# A helical minibinder on a DUF2089 domain-containing protein

The surface that the binder covers on this DUF2089 domain-containing protein is built mostly from helices. Leucine, isoleucine and aromatic side chains form a hydrophobic patch, bordered by charged residues and a short loop of serine and glycine. An 82-residue minibinder meets this surface with its first two helices.

Target sequence: MNNIPKWLENLDDEDINFIKKFILASGSLKEVAGIYNVTYPTVRLRLDRLIQKIELNDKTPSEPYISLIKQLALKGKLDFETAKLLINEYKKIKDVEK

Starting binder sequence: NEEEFSEEEIEEEIFNLAVYAPFLKVIEAMIENGEISKEELEEFKKGLKRALKKAEKLAKINPAAAEIAEFLSKSYKKLLAQ

Here is the predicted structure of the unmutated complex.
């Protein structure tokens, strides 16, 4: 009955709950750390990983090449700024017939 | 008060407010799928409104916060229209 978008399927129930609590805490990561009874660095790492997961799974259409670059960055094989550079250069190549 | 916000506090607040952008994409998708209750939606609106107030306060001293405040304002209006 409920059709979850494909990019949301990569978020498990704990990811969703974290997002809800973050919004309810108005972005206070200290408050979220208290809710989960963990240290601030622990909750900050959780947040960073979740943000990258969401951004790489965005509903925006992705070509296979762009998708590969994003996956490499998520796995830590490519830093985020290098991934952006490669994506931008690839887009320029696609626009060469202008 | 001489130091209303330390530079570290300002950077952290701006980062946390910017996190709303990817998180709201998730919430909007859940609303479209009928997975958010009316009670949860009202709580999200309250949290977003408070986040907007934080961004507006920081916008006095940091241009990036002004852009975040505009984004949060648009998102809040979008949620109200749901």
């Amino acid at each position: 009955m409920n059709n979850i978008p494909k990019w949301l399927e990569n978020l498990d129930d704990e990811d969703i709950n974290f997002i809800k609590k973050f919004i309810l805490a108005s972005g206070s990561l200290k408050e979220v750390a208290g809710i989960y009874n963990v240290t601030y660095p622990t909750v900050r790492l959780r947040l960073d990983r979740l943000i990258q997961k969401i951004e790489l799974n965005d509903k925006t259409p992705s070509e296979p090449y762009i998708s590969l670059i994003k996956q490499l960055a998520l796995k830590g094989k490519l830093d985020f700024e290098t991934a952006k550079l490669l994506i931008n250069e690839y887009k320029k190549i696609k626009d060469v017939e202008k | 008060n001489e130091e209303e916000f330390s530079e570290e506090e300002i950077e952290e607040e701006i980062f946390n407010l910017a996190v709303y952008a990817p998180f709201l994409k998730v919430i909007e998708a859940m609303i479209e799928n009928g997975e958010i209750s009316k009670e949860e939606l009202e709580e999200f609106k309250k949290g977003l409104k408070r986040a907007l107030k934080k961004a507006e306060k920081l916008a006095k001293i940091n241009p990036a916060a002004a852009e975040i405040a505009e984004f949060l304002s648009k998102s809040y209006k979008k949620l109200l229209a749901q």

All structures and outcomes here are computed predictions, not laboratory measurements. Each mutant is made from, and compared with, the best design so far, called the template.

## The hydrophobic patch and its rim

The replacement A51S alters an alanine of binder helix 2 that only grazes Ser26 in the target's loop. Predicted affinity for this mutant goes down. No reliable bound structure emerges, so the cause is uncertain, but a hydroxyl may be poorly accommodated here, and serine favors a helix less than alanine does.

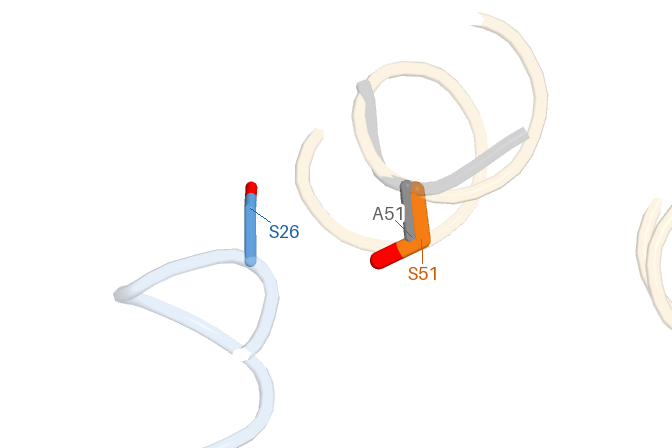
A51S is shown beside target Ser26, with the old side chain gray, the new one orange and the target residue blue. The close-ups each come from a single predicted structure, whose polar contacts are dashed; the description keeps to bonds found in a majority of the models.

V19I and E43D are made together. Binder Val19 rests against target Phe22, Leu47 and Ile51, while binder Glu43 lies on target Leu24. The mutant's predicted binding parallels that of the template. Both new side chains keep the same partners, which suggests that these sites tolerate conservative changes in size.

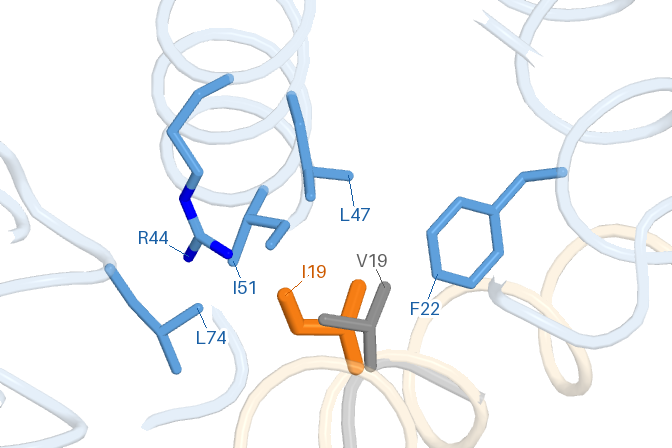
V19I is shown with target Phe22, Arg44, Leu47 and Ile51.

E12D shortens a glutamate of binder helix 1 that leans on target Tyr40 and forms a hydrogen bond with it. For this mutant, computed affinity holds steady. Asp12 has no lasting contact with the target, although binder Asn16 now meets target Leu29 and binder Met30 meets target Leu8. Either the bond to the tyrosine contributes little, or these contacts make up for it.

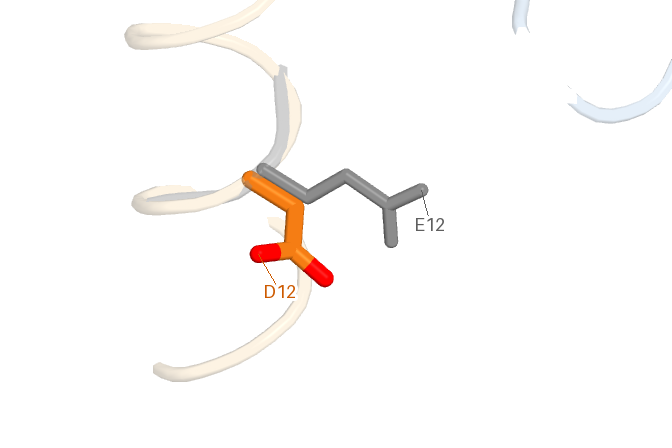
E12D is shown with no target residue near enough to be drawn.

Two changes are made to the binder: F15M, where the phenylalanine lies against target Arg44, and E40K, where the glutamate forms a salt bridge with target Lys20. The predicted outcome for binding is a decline. The mutant cannot be placed on the target with confidence. Setting lysine opposite lysine could cause repulsion, and losing the flat ring could loosen the packing, but the two effects cannot be separated.

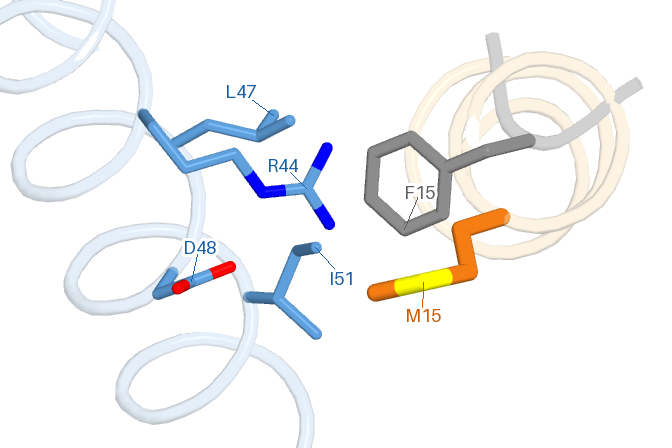
F15M is shown with target Arg44, Leu47, Asp48 and Ile51.

E43A trims the binder glutamate that lies on target Leu24. Predicted affinity stays about the same. Alanine scarcely reaches the leucine, so this contact, which also accepts aspartate, appears to be dispensable.

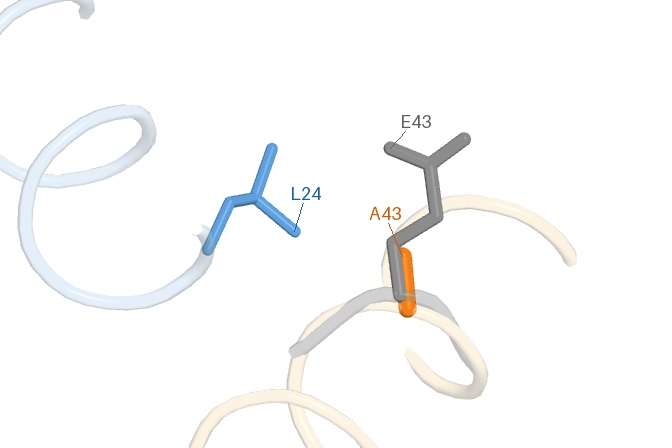
E43A is shown next to target Leu24.

E12Y changes the partner of target Tyr40, and V26S accompanies it, at a binder valine nestled among target Trp7, Leu8, Leu11, Ile19 and Ile54. In modelled binding, the mutant underperforms the template. Its position on the target is poorly defined. A small polar serine in such oily surroundings is a plausible cause, although the tyrosine may contribute.

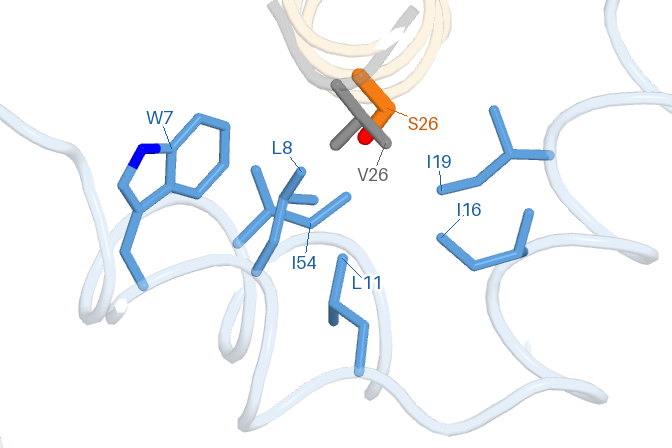
V26S is shown among target Trp7, Leu8, Leu11, Ile19 and Ile54.

N16Q is paired with V26I, still on the starting design. Binder Asn16 only brushes target Phe22, Gly27, Leu29 and Leu47, while binder Val26 occupies the hydrophobic site just described. For this mutant, predicted affinity improves greatly, and it becomes the template.

Gln16, longer by one methylene, lies against target Gly27 and Leu29 and forms a hydrogen bond to the backbone of Leu29. Ile26 stays against target Trp7, Leu8 and Ile19. Glutamine's reach probably secures the edge of the interface, and isoleucine may fill its site more snugly, but neither replacement is tested alone.

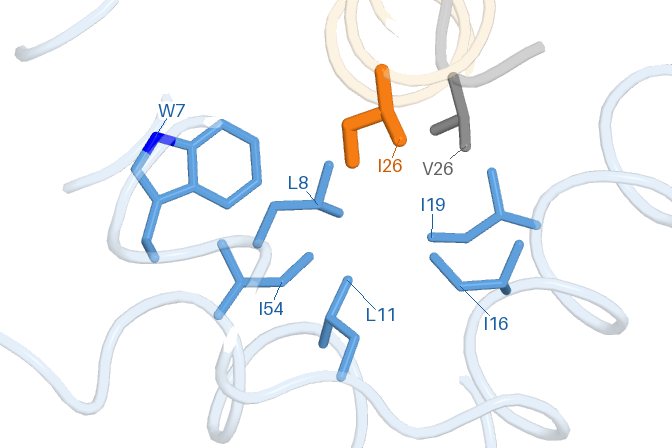
V26I is shown among target Trp7, Leu8, Leu11, Ile19 and Ile54.

## Aromatic and methionine contacts

F44E puts a carboxylate in place of a ring on binder helix 2 that covers target Lys20, Ile23 and Leu24. The predicted outcome for binding is a steep decline. No dependable complex is obtained. Although glutamate could in principle pair with the lysine, the site probably needs a nonpolar surface against the two aliphatic residues and the lysine's hydrocarbon stem.

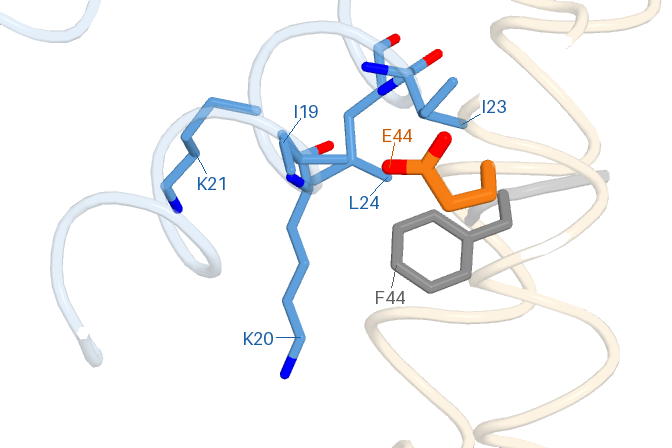
F44E is shown with target Ile19, Lys20, Ile23 and Leu24.

F15P comes with E67D. In this template, binder Phe15 contacts target Arg44, Leu47 and Ile51, whereas Glu67 on binder helix 3 has no stable partner on the target. Predicted affinity goes down sharply, and the bound arrangement becomes uncertain. Proline is the likelier cause, since it removes the ring and lacks the amide hydrogen needed within a helix.

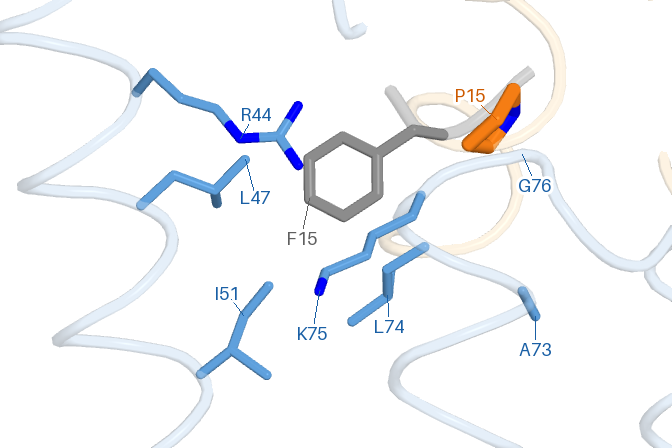
F15P is shown with target residues including Arg44, Leu47 and Ile51.

M30A shortens the binder methionine that rests on target Ile16. The mutant's computed binding falls short of the template's. Ala30 no longer holds a contact with the target, and binder Ile27 loses touch with target Ile19. The long side chain seems to support the packing at this end of helix 1.

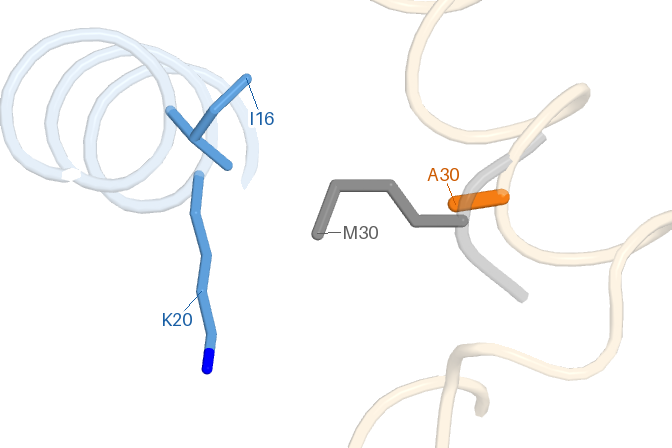
M30A is shown with target Ile16 and Lys20.

E11K and Y20P are introduced together. Binder Glu11 makes no persistent contact, but binder Tyr20 fits against target Phe22, Ile23, Ser26 and Gly27 and forms a hydrogen bond to the backbone of Ile23. For this mutant, predicted affinity declines severely. No trustworthy placement is found, probably because proline both vacates the tyrosine's site and distorts helix 1. An effect of the charge reversal cannot be excluded.

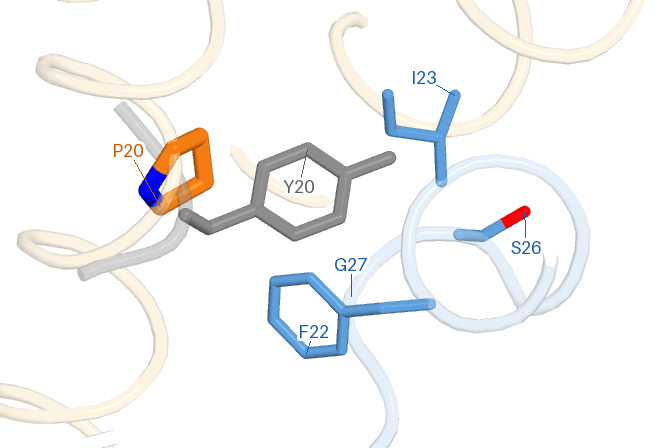
Y20P is shown with target Phe22, Ile23, Ser26 and Gly27.

The binder next receives M30Y, at the contact with target Ile16, and L48K, at a leucine that just reaches target Ile23. The expected outcome for binding is a decline. Tyr30 spreads across target Ile4, Leu8 and Ile16, while Lys48 has no settled target contact. The added contacts do not explain the result. Lysine may disturb the binder's own hydrophobic packing, or the rigid tyrosine may fit less comfortably than methionine.

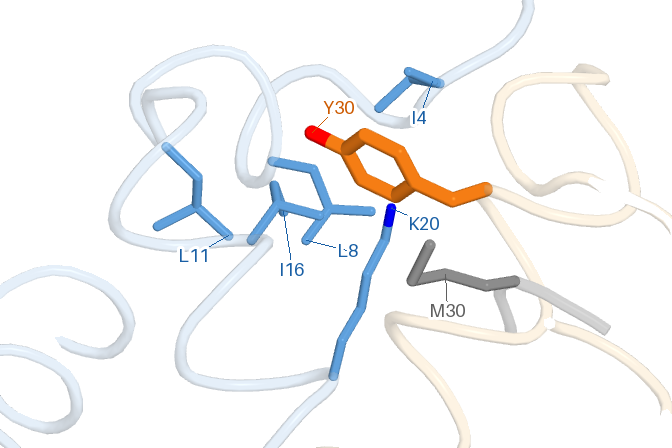
M30Y is shown with target Ile4, Leu8, Leu11 and Ile16.

## The middle of helix 1 and the facing helix 2

P22L replaces a proline inside binder helix 1 that has no steady hold on the target in this template. Predicted affinity goes up, and the replacement is carried forward. Leu22 lightly touches target Ile51 and Ile54, and the neighboring binder Phe23 regains a contact with target Phe18 that it had in the starting design. With so little direct contact, much of the benefit may come from a more regular helix.

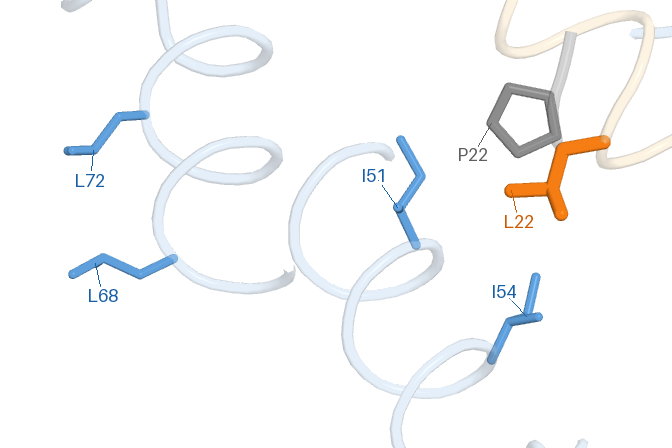
P22L is shown with target residues including Ile51 and Ile54.

V19A and L48A reduce two binder side chains at once. Val19 sits against target Phe22, Leu47 and Ile51, and Leu48 now makes no consistent target contact. In predicted binding the mutant outperforms the template, and both replacements are kept. Ala19 retains target Phe22 and Leu47 but gives up Ile51, while Ala48 skims target Ile23. Smaller side chains may let the helices seat more comfortably, though the gain cannot be assigned to either one.

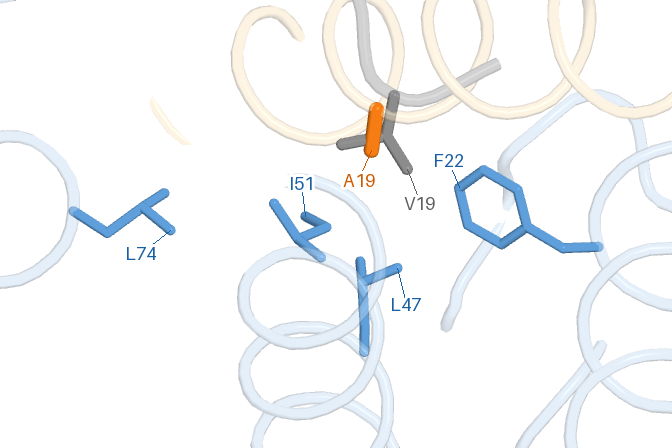
V19A is shown with target Phe22, Leu47, Ile51 and Leu74.

G47A adds a methyl group to a glycine of binder helix 2 whose backbone forms a hydrogen bond with target Ser26. Modelled affinity holds steady, so the template keeps glycine. Ala47 preserves the bond and adds a contact with target Leu24, but binder Arg50 stops leaning on target Ser26. The gain and the loss may cancel.

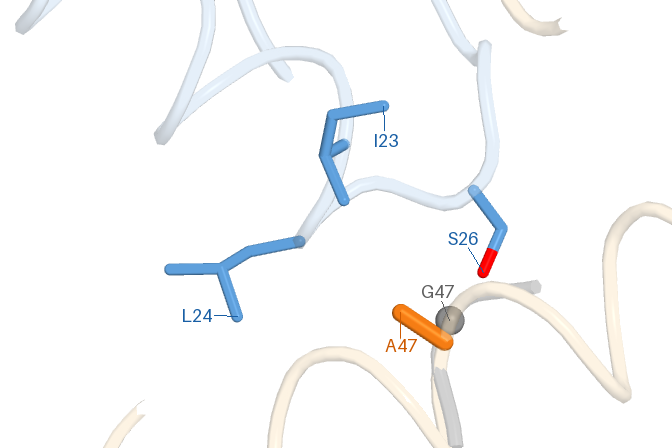
G47A is shown with target Ile23, Leu24 and Ser26.

A19F installs a ring where the binder's alanine meets target Phe22 and Leu47. The predicted outcome for binding is a large decline. Phe19 touches target Phe22 and Ile51, but binder Phe15 and Leu22 both lose target Ile51, and binder Phe23 loses target Phe18. A site that accommodates alanine, valine and isoleucine apparently cannot take phenylalanine without displacing its neighbors.

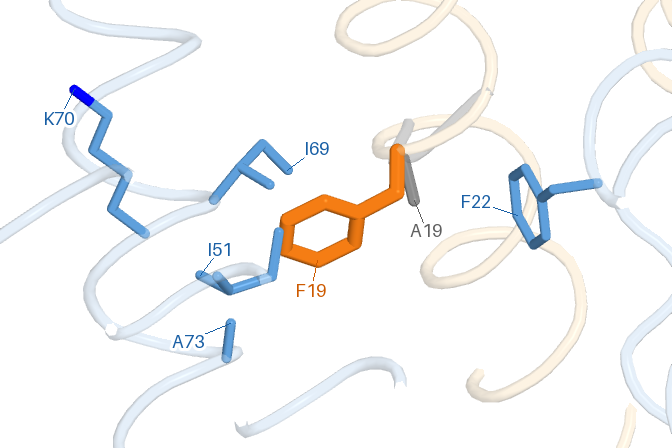
A19F is shown with target residues including Phe22 and Ile51.

## The binder's amino terminus and the helix 2 edge

E2F replaces a glutamate in the binder's amino-terminal loop that has no regular contact with the target. Predicted affinity goes up, and this mutant becomes the template. Phe2 has no regular contact either, so the interface offers no explanation for the gain.

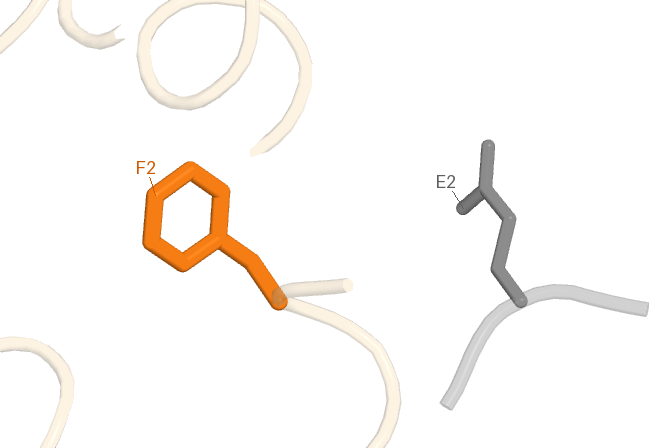
E2F is shown with no target residue close enough to appear.

F44L is combined with A51M. Binder Phe44 covers target Lys20, Ile23 and Leu24, and binder Ala51 now sits against target Ser26. In computed binding, the mutant underperforms the template by a wide margin.

Leu44 keeps only target Ile23, while Met51 remains on target Ser26. Hydrogen bonds vanish between binder Tyr20, Gly47 and Arg50 and target Ile23, Ser26 and Leu24, respectively. Leucine may underfill its site, and methionine may push helix 2 away from the loop; either could account for the loss.

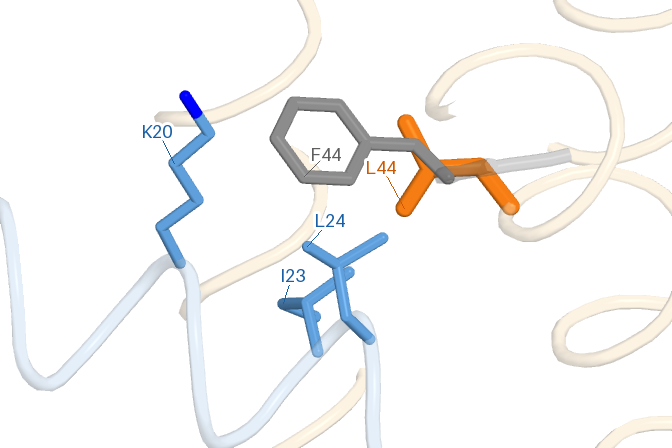
F44L is shown with target Lys20, Ile23 and Leu24.

## The interface as a whole

The best design carries E2F, N16Q, V19A, P22L, V26I and L48A. It is predicted to bind far better than the starting design, and its interface is modelled with confidence.

Final binder sequence: NFEEFSEEEIEEEIFQLAAYALFLKIIEAMIENGEISKEELEEFKKGAKRALKKAEKLAKINPAAAEIAEFLSKSYKKLLAQ

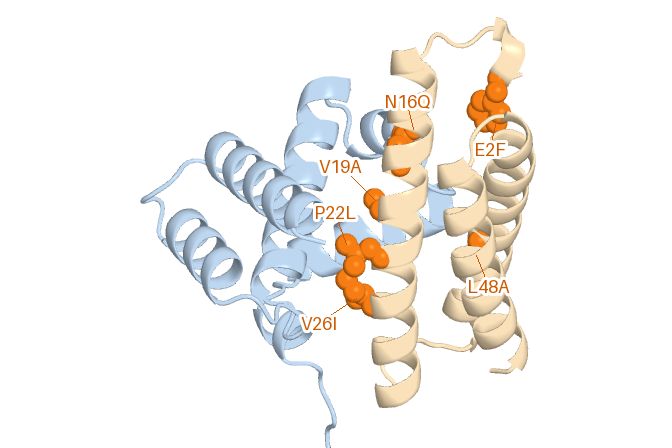
The final complex is shown with the target pale blue, the binder pale orange and the side chains that differ from the start as orange spheres.

The predictions favor a binder that lays a continuous hydrophobic stripe across the target's helices. On binder helix 1, Phe15, Tyr20 and Phe23 supply broad rings, while Leu22, Ile26, Ile27 and Met30 supply nonpolar chains. On helix 2, Phe44 covers target Lys20, Ile23 and Leu24. The case for binder Phe23 and Ile27 rests on modelled contacts alone, since neither is replaced. Alanine suits binder positions 19, 48 and 51, although part of that evidence comes from paired replacements.

Around the target's loop, the favored design makes hydrogen bonds through binder Gln16, Tyr20, Arg50, Lys54 and the backbone of Gly47. It also keeps binder Glu40 opposite target Lys20, whereas binder positions 12 and 43 tolerate shorter side chains. The predictions argue against proline within helix 1, polar residues at binder positions 26 and 44, and a bulky ring at position 19.